A nanobody against a bacterial lipocalin-like domain-containing protein

The surface the binder covers on this bacterial lipocalin-like domain-containing protein is a stretch of beta strands and an adjoining loop, where charged, polar and aromatic side chains lie close together. All structures and outcomes here are computed, with no affinity measurements behind them.

Target sequence: MGPATMRKVMVCAAALAMALGSAVDAQAQDPSHRFGKWQMESDNPPPFINIMTYEPWGDGGMSITVESTNARGQDNAWGYDTMFDGEFREVWGQENAQTAVEWVNERTTRISNMRNGRVTQVIINTLSEDGNTISNEYVRLDENGKITGVGHAVYRRISQ

Starting nanobody: QVQLVESGGGLVRPGGSLRLSCAASGSIRSIYQMGWYRQAPGKQRELVARINDDGSTDYADSVKGRFTISRDNAKNAVYLQMNSLKPEDTAVYYCNAIILTDTWGRYWGQGTQVTVSS

Structure prediction before any mutation:
């Protein structure tokens, strides 16, 4: 669940002052640092491959396409768009799936994956300081919102 | 195998108009999205406009009010009406589509040159 979409919520005076100090400027939250193609690091042998492509979308947003081939050589693709606003949008190529994305800080986003009306996974996606790797932490949730597992993947930039 | 075929590019004076067309052909089961991207020399490719199967659209701010995207689902075609063209619109324009064949995929046309010059 992505509860942090209300950025303008009024808080008590002390909390308001602290919230103003934590704001990240528009330059620090710049999706263009992710644009390009990214290959998942994996010990799986060919034909396994997973390529994530980030492209501009709308004004200040991002479009994501994931193209993969499994060990049996079967191809698949899916993707979605985001304005980094915590709003769920349809995932093409997956049944009954929606995704919301929001900034955590200048290099980290929170990705909430909803299936059949329930958030089943949260991904903490972190761009490295040098801009050439993305680390994903996959947090799986049960129907009560409890964490049932954490996975990990690294993507390496293969083109701008 | 899917092909996207663009047409309608060319040379036009500032303030003029062009209409781009793109048709998808091949073993197509459905088309989620069709659209247009452009790439000017020395720049990254950028979205111009796109239209989903439910008719919803998205436009780059630089073209809003001047460009109109439309779609003919019976012909698997997308169109871009470009009015009030400026030299800054000079680019190669690429048709793009998200298409289900046996699997989902994103497909690109070969591009068509649009040049806006006196």
């Amino acid at each position: 669940m992505g509860p942090a979409t209300m950025r303008k919520v009024m808080v008590c005076a002390a909390a308001l002052a602290m919230a103003l100090g934590s704001a990240v400027d528009a330059q620090a939250q710049d999706p263009s640092h992710r644009f390009g193609k990214w290959q998942m690091e994996s010990d799986n042998p060919p034909p396994f491959i997973n390529i994530m492509t980030y492209e501009p979308w709308g004004d200040g947003g991002m479009s994501i396409t994931v193209e993969s081939t499994n060990a049996r050589g079967q191809d698949n693709a899916w993707g979605y768009d985001t304005m980094f606003d915590g709003e769920f949008r349809e995932v093409w190529g997956q049944e009954n799936a929606q995704t919301a994305v929001e900034w955590v800080n200048e290099r980290t986003t929170r990705i909430s994956n909803m299936r059949n009306g329930r958030v089943t996974q949260v991904i903490i996606n972190t761009l490295s300081e040098d801009g050439n790797t993305i680390s994903n932490e996959y947090v799986r949730l049960d129907e009560n919102g409890k964490i049932t597992g954490v996975g990990h993947a690294v993507y390496r930039r293969i083109s701008q | 195998q899917v092909q996207l075929v663009e047409s309608g590019g060319g040379l036009v004076r500032p303030g003029g108009s062009l209409r781009l067309s793109c048709a998808a052909s091949g073993s197509i089961r459905s088309i989620y999205q069709m659209g247009w991207y452009r790439q000017a020399p020395g720049k990254q490719r950028e979205l111009v406009a796109r239209i989903n199967d439910d008719g919803s659209t998205d436009y780059a701010d630089s073209v809003k009010g001047r460009f109109t995207i439309s779609r003919d689902n019976a012909k698997n075609a997308v169109y871009l009406q470009m009015n009030s063209l400026k030299p800054e619109d000079t680019a190669v324009y690429y048709c793009n589509a998200i298409i289900l064949t046996d699997t989902w995929g994103r497909y690109w046309g070969q591009g068509t040159q649009v040049t806006v010059s006196s």

Residues are numbered sequentially along each chain, not by an antibody scheme. Every replacement is in the binder, and each round is compared with the parent sequence, the best design up to that point. The starting nanobody has no reliable modelled position on the target, so its residues have no contacts to assign.

Round 1. Ile98Phe and Arg106Phe put aromatic rings into CDR3 in place of a branched side chain and a positive one. Of the parent sequence and this variant, the better predicted binder is the parent. The variant also lacks a dependable pose, so contacts cannot explain the difference.

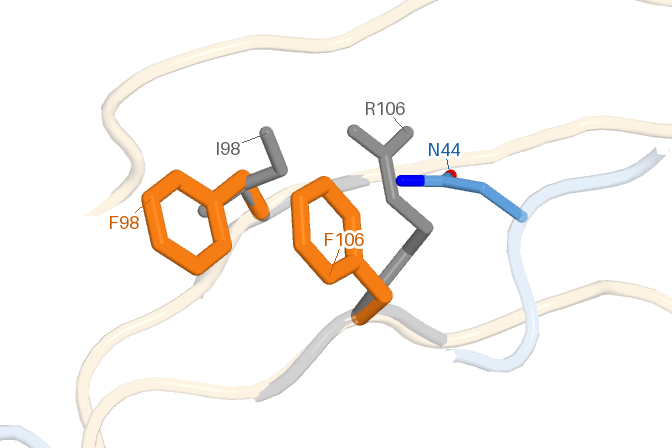
Ile98Phe and Arg106Phe near target Asn44, with the old binder laid onto the new pose, old side chains in gray, new ones in orange and target residues in blue. Only one of the repeated predictions is pictured each time, with dashes for its possible hydrogen bonds; the text goes by what most predictions agree on, which may be fewer bonds.

Round 2. Trp104Phe shrinks a CDR3 ring system and removes its hydrogen-bond donor. Relative to the parent sequence, it makes the predicted interaction weaker. Neither design docks convincingly, leaving the cause open.

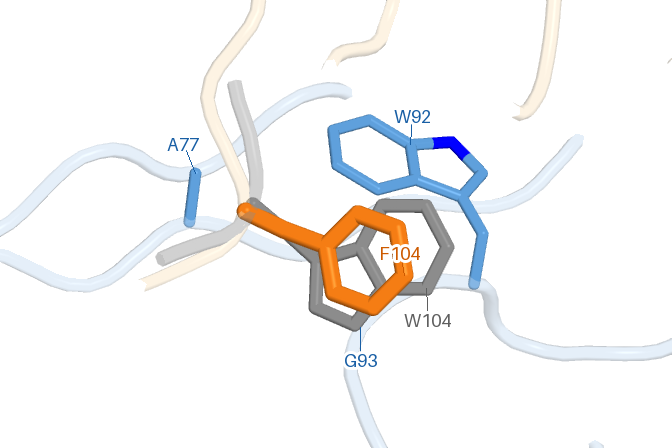
Trp104Phe with target Ala77, Trp92 and Gly93.

Round 3. Tyr32Gln exchanges a CDR1 ring for an amide, and Thr103Ala trims a CDR3 side chain. With both included, the binder is expected to underperform the parent sequence. Its placement stays uncertain, and the two effects cannot be separated.

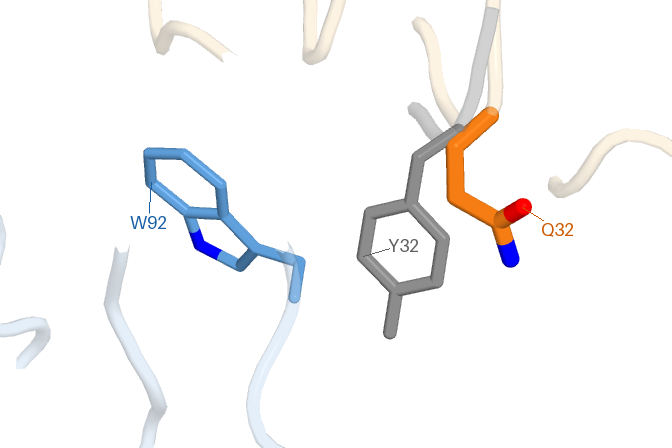
Tyr32Gln beside target Trp92.

Round 4. Tyr32Glu and Thr103Gly give the same positions a negative charge and a more flexible backbone. The prediction favors the parent sequence over this variant. Again there is no trustworthy pose from which to read a reason.

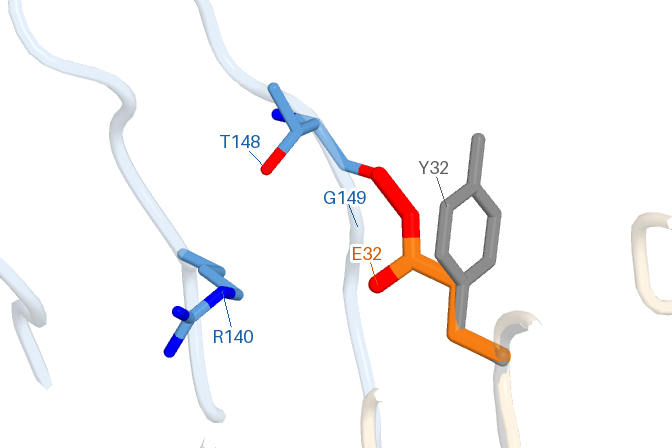
Tyr32Glu with target Arg140, Thr148 and Gly149, the old binder laid onto the new pose.

Round 5. Trp104Tyr and Gly105Ile place a smaller, more polar ring and a bulky branched residue side by side in CDR3. Together they weaken the modelled interaction relative to the parent sequence. No defined interface appears, and the starting design is kept.

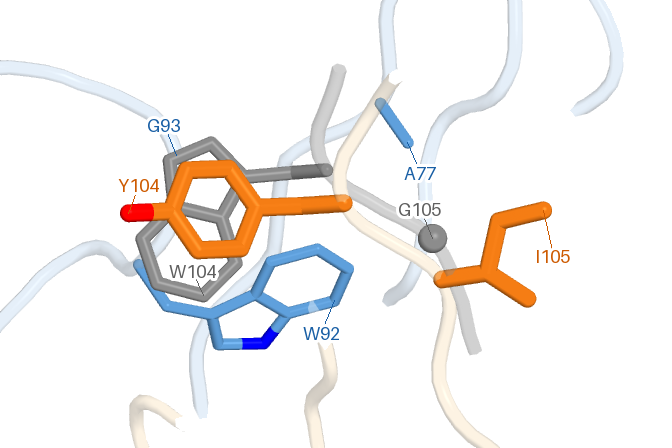
Trp104Tyr and Gly105Ile with target Ala77, Trp92 and Gly93.

Round 6. Leu100Lys replaces a hydrophobic CDR3 residue with a long, positive one. As long as it is included, the binder is predicted to outbind the parent sequence, and the replacement is carried forward. The nanobody now takes a defined position, although Lys100 itself makes no persistent contact. The target patch is rich in acidic residues, so general charge attraction may help, but no direct interaction accounts for the gain.

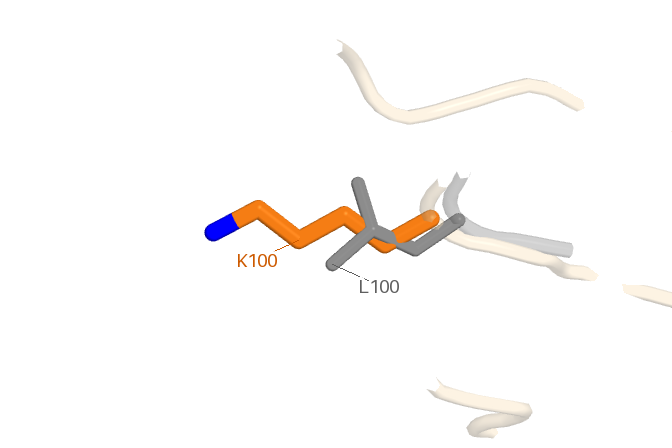
Leu100Lys, with no target residue close enough to be drawn.

Round 7. Trp104Phe is tried on the new parent sequence, where Trp104 rests against target Trp92 and Gly93 and forms a main-chain hydrogen bond with target Ala77. Of the two designs, the parent is by far the better predicted binder. The variant loses its defined pose. Phenylalanine offers less surface than tryptophan, and at this stage the interface may have too little support elsewhere to tolerate that.

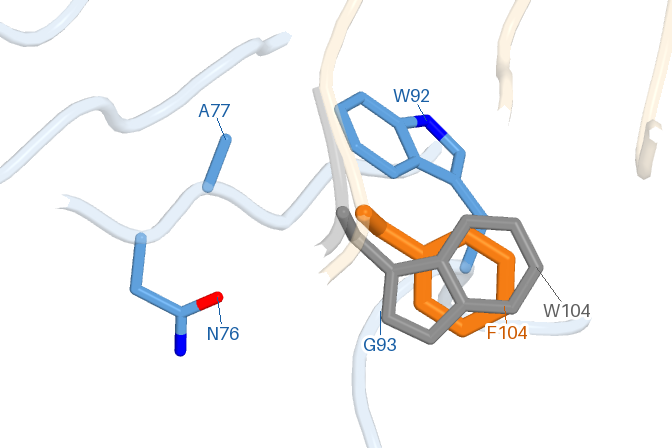
Trp104Phe with target Asn76, Ala77, Trp92 and Gly93, the variant laid onto the earlier pose.

Round 8. Trp104Asn is paired with Arg106Tyr. Trp104 has the contacts just described, and Arg106 hydrogen-bonds to target Thr65. Relative to the parent sequence, the pair makes the predicted interaction much weaker, and no reliable pose survives. Losing the nonpolar surface against target Trp92 could be responsible, as could losing a positive charge over an acidic patch.

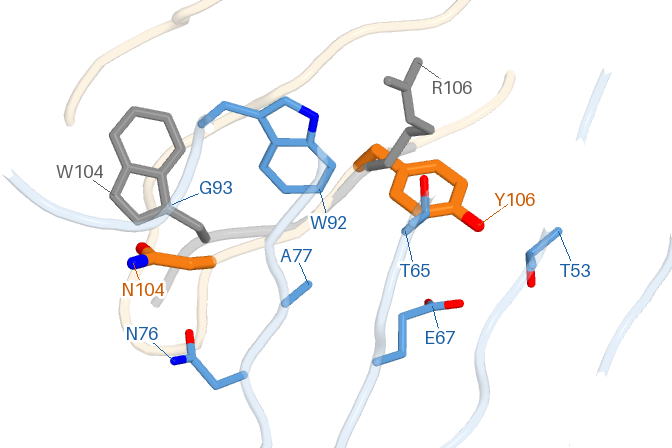
Trp104Asn and Arg106Tyr with target residues including Thr65, Glu67, Ala77 and Trp92, the variant laid onto the earlier pose.

Round 9. Thr101Val swaps a hydroxyl for a methyl group at a CDR3 position with no lasting target contact. With it, the binder is expected to fall far short of the parent sequence, and its placement becomes uncertain. The contacts do not explain this, though the hydroxyl may help shape the loop.

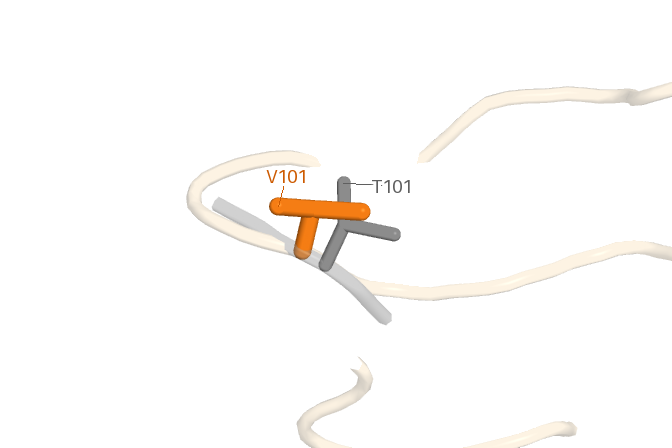
Thr101Val, with no target residue close enough to be drawn.

Round 10. Tyr32Leu comes with Asp58Glu in CDR2. Tyr32 hydrogen-bonds to target Glu90 and lies against Glu90 and Trp92, while Asp58 only grazes target Trp57. Between parent sequence and variant, the prediction strongly favors the parent. The variant has no settled pose. Leucine cannot supply the tyrosine's hydrogen bond, a plausible cause, but the longer acid at 58 may also contribute.

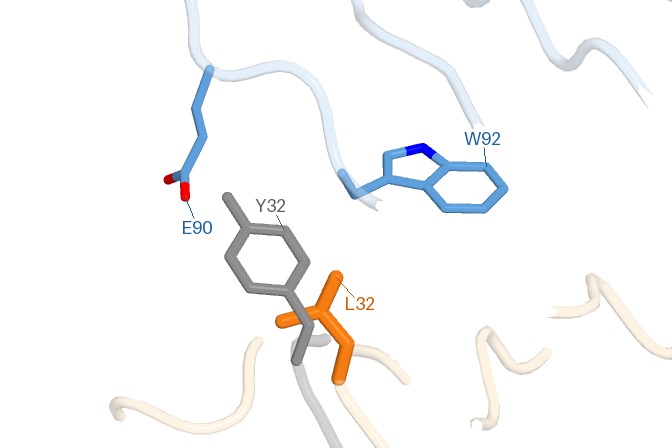
Tyr32Leu with target Glu90 and Trp92.

Round 11. Tyr32Arg alone replaces the ring that contacts target Glu90 and Trp92. It makes the modelled interaction much weaker than that of the parent sequence, and the pose dissolves. Arginine might seem a natural partner for glutamate, but this position appears to need the tyrosine's rigid shape and well-placed hydroxyl more than a positive charge.

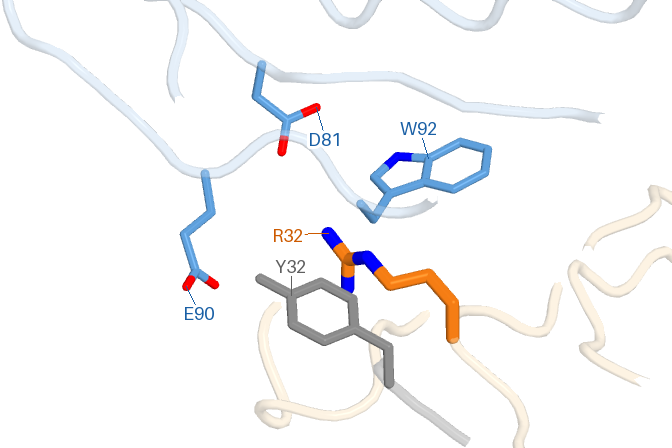
Tyr32Arg with target Asp81, Glu90 and Trp92.

Round 12. Arg50Lys in CDR2 is combined with Gly105Asn. Arg50 lies against target Trp57 and forms a salt bridge with Asp81, while Gly105 just brushes target Ala77 and Trp92. With these replacements, the binder is predicted to trail the parent sequence badly and has no dependable pose. Lysine keeps the charge but lacks arginine's flat guanidinium group, and asparagine may crowd the loop, so either could be the cause.

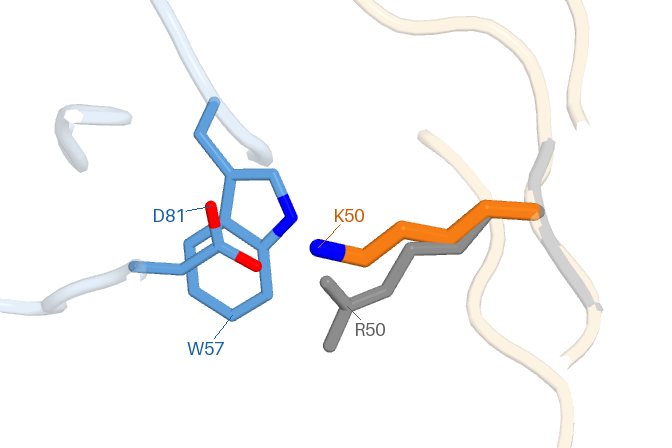
Arg50Lys with target Trp57 and Asp81, the variant laid onto the earlier pose.

Round 13. Gln33Arg in CDR1 accompanies Trp104Phe. Gln33 has no stable target contact, and Trp104 still meets target Ala77, Trp92 and Gly93. Of the two designs, the better predicted binder is the variant, which becomes the parent sequence. Arg33 forms a salt bridge with target Asp81 and a hydrogen bond to Ser63, while Phe104 stays against Trp92 and Gly93 but loses the bond to Ala77. The pose shifts: binder Tyr37 gains a hydrogen bond to target Glu55, while Tyr32 no longer packs against target Glu90, nor Arg50 against Trp57. Since Trp104Phe alone does so poorly on the same parent in round 7, Arg33 makes the difference, probably by providing a charged anchor.

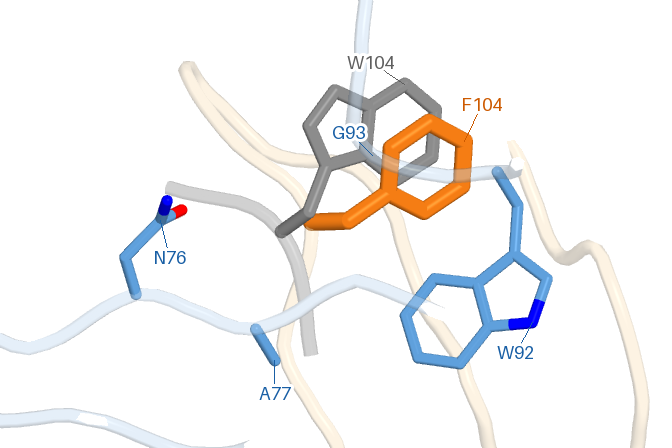
Trp104Phe with target Asn76, Ala77, Trp92 and Gly93.

Round 14. Arg33Tyr puts a neutral ring in place of the arginine bonded to target Ser63 and Asp81. Relative to the parent sequence, the predicted interaction is much weaker, with no reliable pose. Tyrosine, like the original glutamine, can form hydrogen bonds but not a salt bridge, which suggests that charge pairing with Asp81 is what this position contributes.

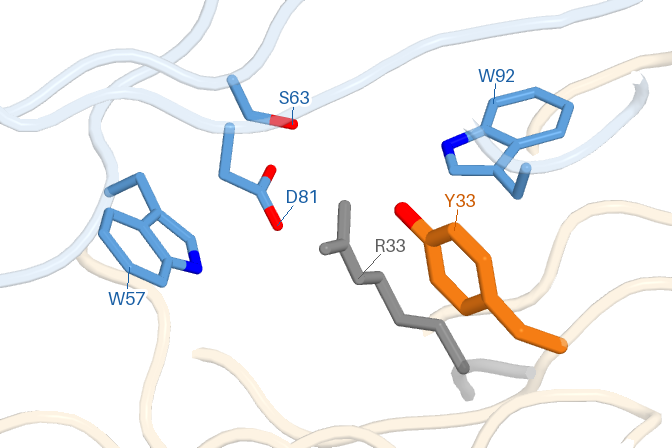
Arg33Tyr with target Trp57, Ser63, Asp81 and Trp92.

Round 15. Phe104Leu and Gly105Val put aliphatic side chains into CDR3. Phe104 sits against target Trp92 and Gly93, and Gly105 makes only glancing contact with target Ala77. With both included, the binder is expected to outbind the parent sequence, and both are kept. Leu104 nestles against target Glu90 and Trp92 and forms a main-chain hydrogen bond with Gly93, which Val105 merely skims. The pose moves again: Tyr32 leaves target Trp92 to lie against and hydrogen-bond with Asp81, and Arg106 loses a salt bridge to target Glu55. The gain may come from a closer fit of CDR3 to the target loop, though it cannot be assigned to either replacement alone.

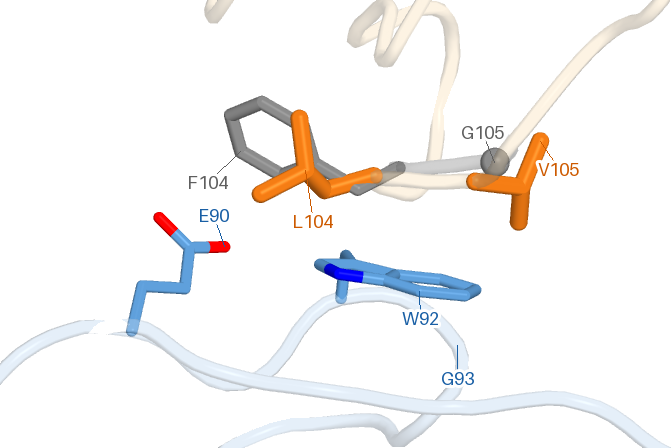
Phe104Leu and Gly105Val with target Glu90, Trp92 and Gly93, the old binder laid onto the new pose.

Round 16. Asp58Leu removes a binder acid that now rests on target Trp57 and hydrogen-bonds to the backbone of target Gly58. Of parent sequence and variant, the better predicted binder is the variant, and it is carried forward. Leu58 lies against target Glu55 and Pro56. Binder Arg50 takes over the hydrogen bond to target Ser63 from Arg33, and binder Tyr37 loses contact with Glu55. Nonpolar packing on the proline, with less negative charge near Glu55, probably outweighs the lost bonds.

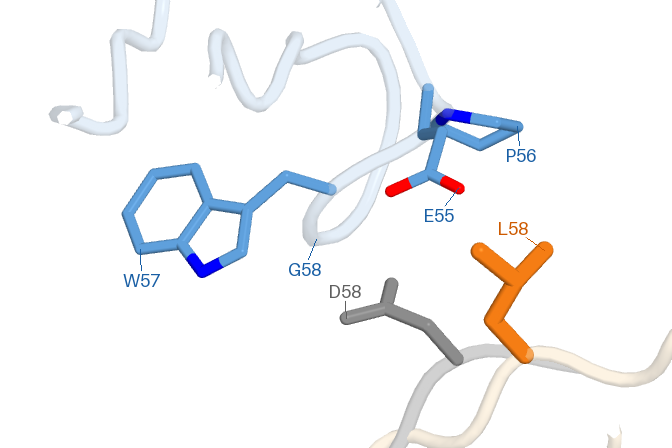
Asp58Leu with target Glu55, Pro56, Trp57 and Gly58.

Round 17. Tyr32Phe removes the hydroxyl from the ring that touches and hydrogen-bonds to target Asp81, and Leu58Arg replaces the leucine against target Glu55 and Pro56. Together they make the predicted interaction much weaker than that of the parent sequence, and the defined pose is lost. The missing hydrogen bond may be responsible, or another positive charge may sit poorly near binder Arg50.

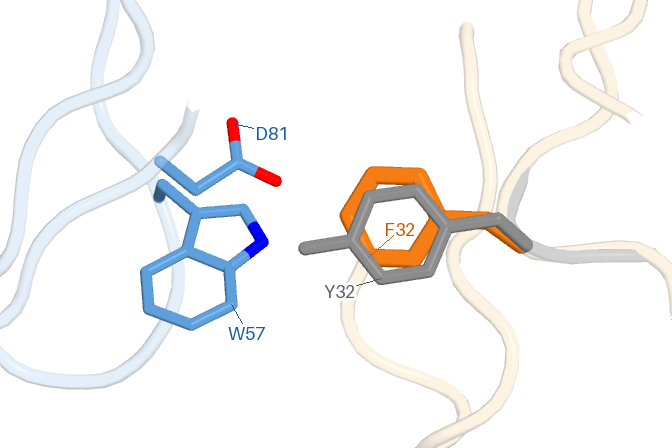
Tyr32Phe with target Trp57 and Asp81, the variant laid onto the earlier pose.

The best design overall is the round 16 variant, carrying Gln33Arg, Asp58Leu, Leu100Lys, Trp104Leu and Gly105Val. It is predicted to bind far better than the starting nanobody, and its interface is modelled with confidence.

Final sequence: QVQLVESGGGLVRPGGSLRLSCAASGSIRSIYRMGWYRQAPGKQRELVARINDDGSTLYADSVKGRFTISRDNAKNAVYLQMNSLKPEDTAVYYCNAIIKTDTLVRYWGQGTQVTVSS

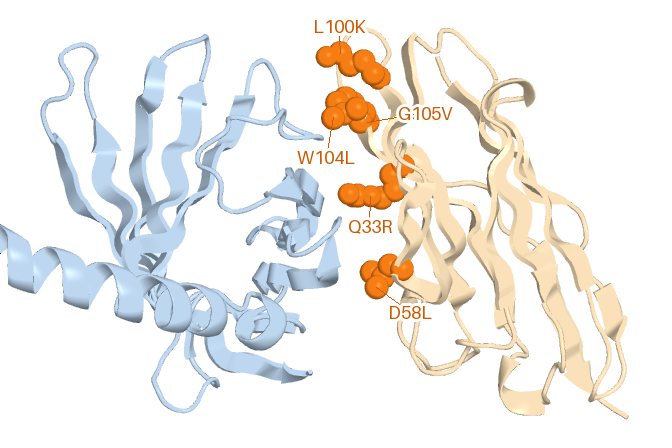
The final complex, with the target in pale blue, the binder in pale orange and side chains that differ from the start as orange spheres.

The predictions favor a binder that meets this target's acids with positive side chains. In the final model, binder Arg33 pairs with target Asp81, Arg50 with Glu55, Lys100 with Glu90 and Arg106 with Glu67. Arg50 also hydrogen-bonds to target Ser63 and the Pro56 backbone, and Tyr32 adds a hydrogen bond to Asp81. Nonpolar contact centers on target Trp92, covered by binder Ile98, Leu104 and Arg106, with the Leu104 backbone bonded to target Gly93. Binder Leu58 supplies further packing at target Pro56, where it is preferred to aspartate.

The predictions argue against adding positive charge indiscriminately, since arginine is disfavored at 32 and, alongside Tyr32Phe, at 58. They favor keeping tyrosine at 32, arginine at 33 and threonine at 101, and, on the less direct evidence of paired replacements, arginine at 50 and 106. Position 104 appears to want a hydrophobic side chain whose best size depends on its surroundings, so shrinking the tryptophan there without Arg33 in place is best avoided.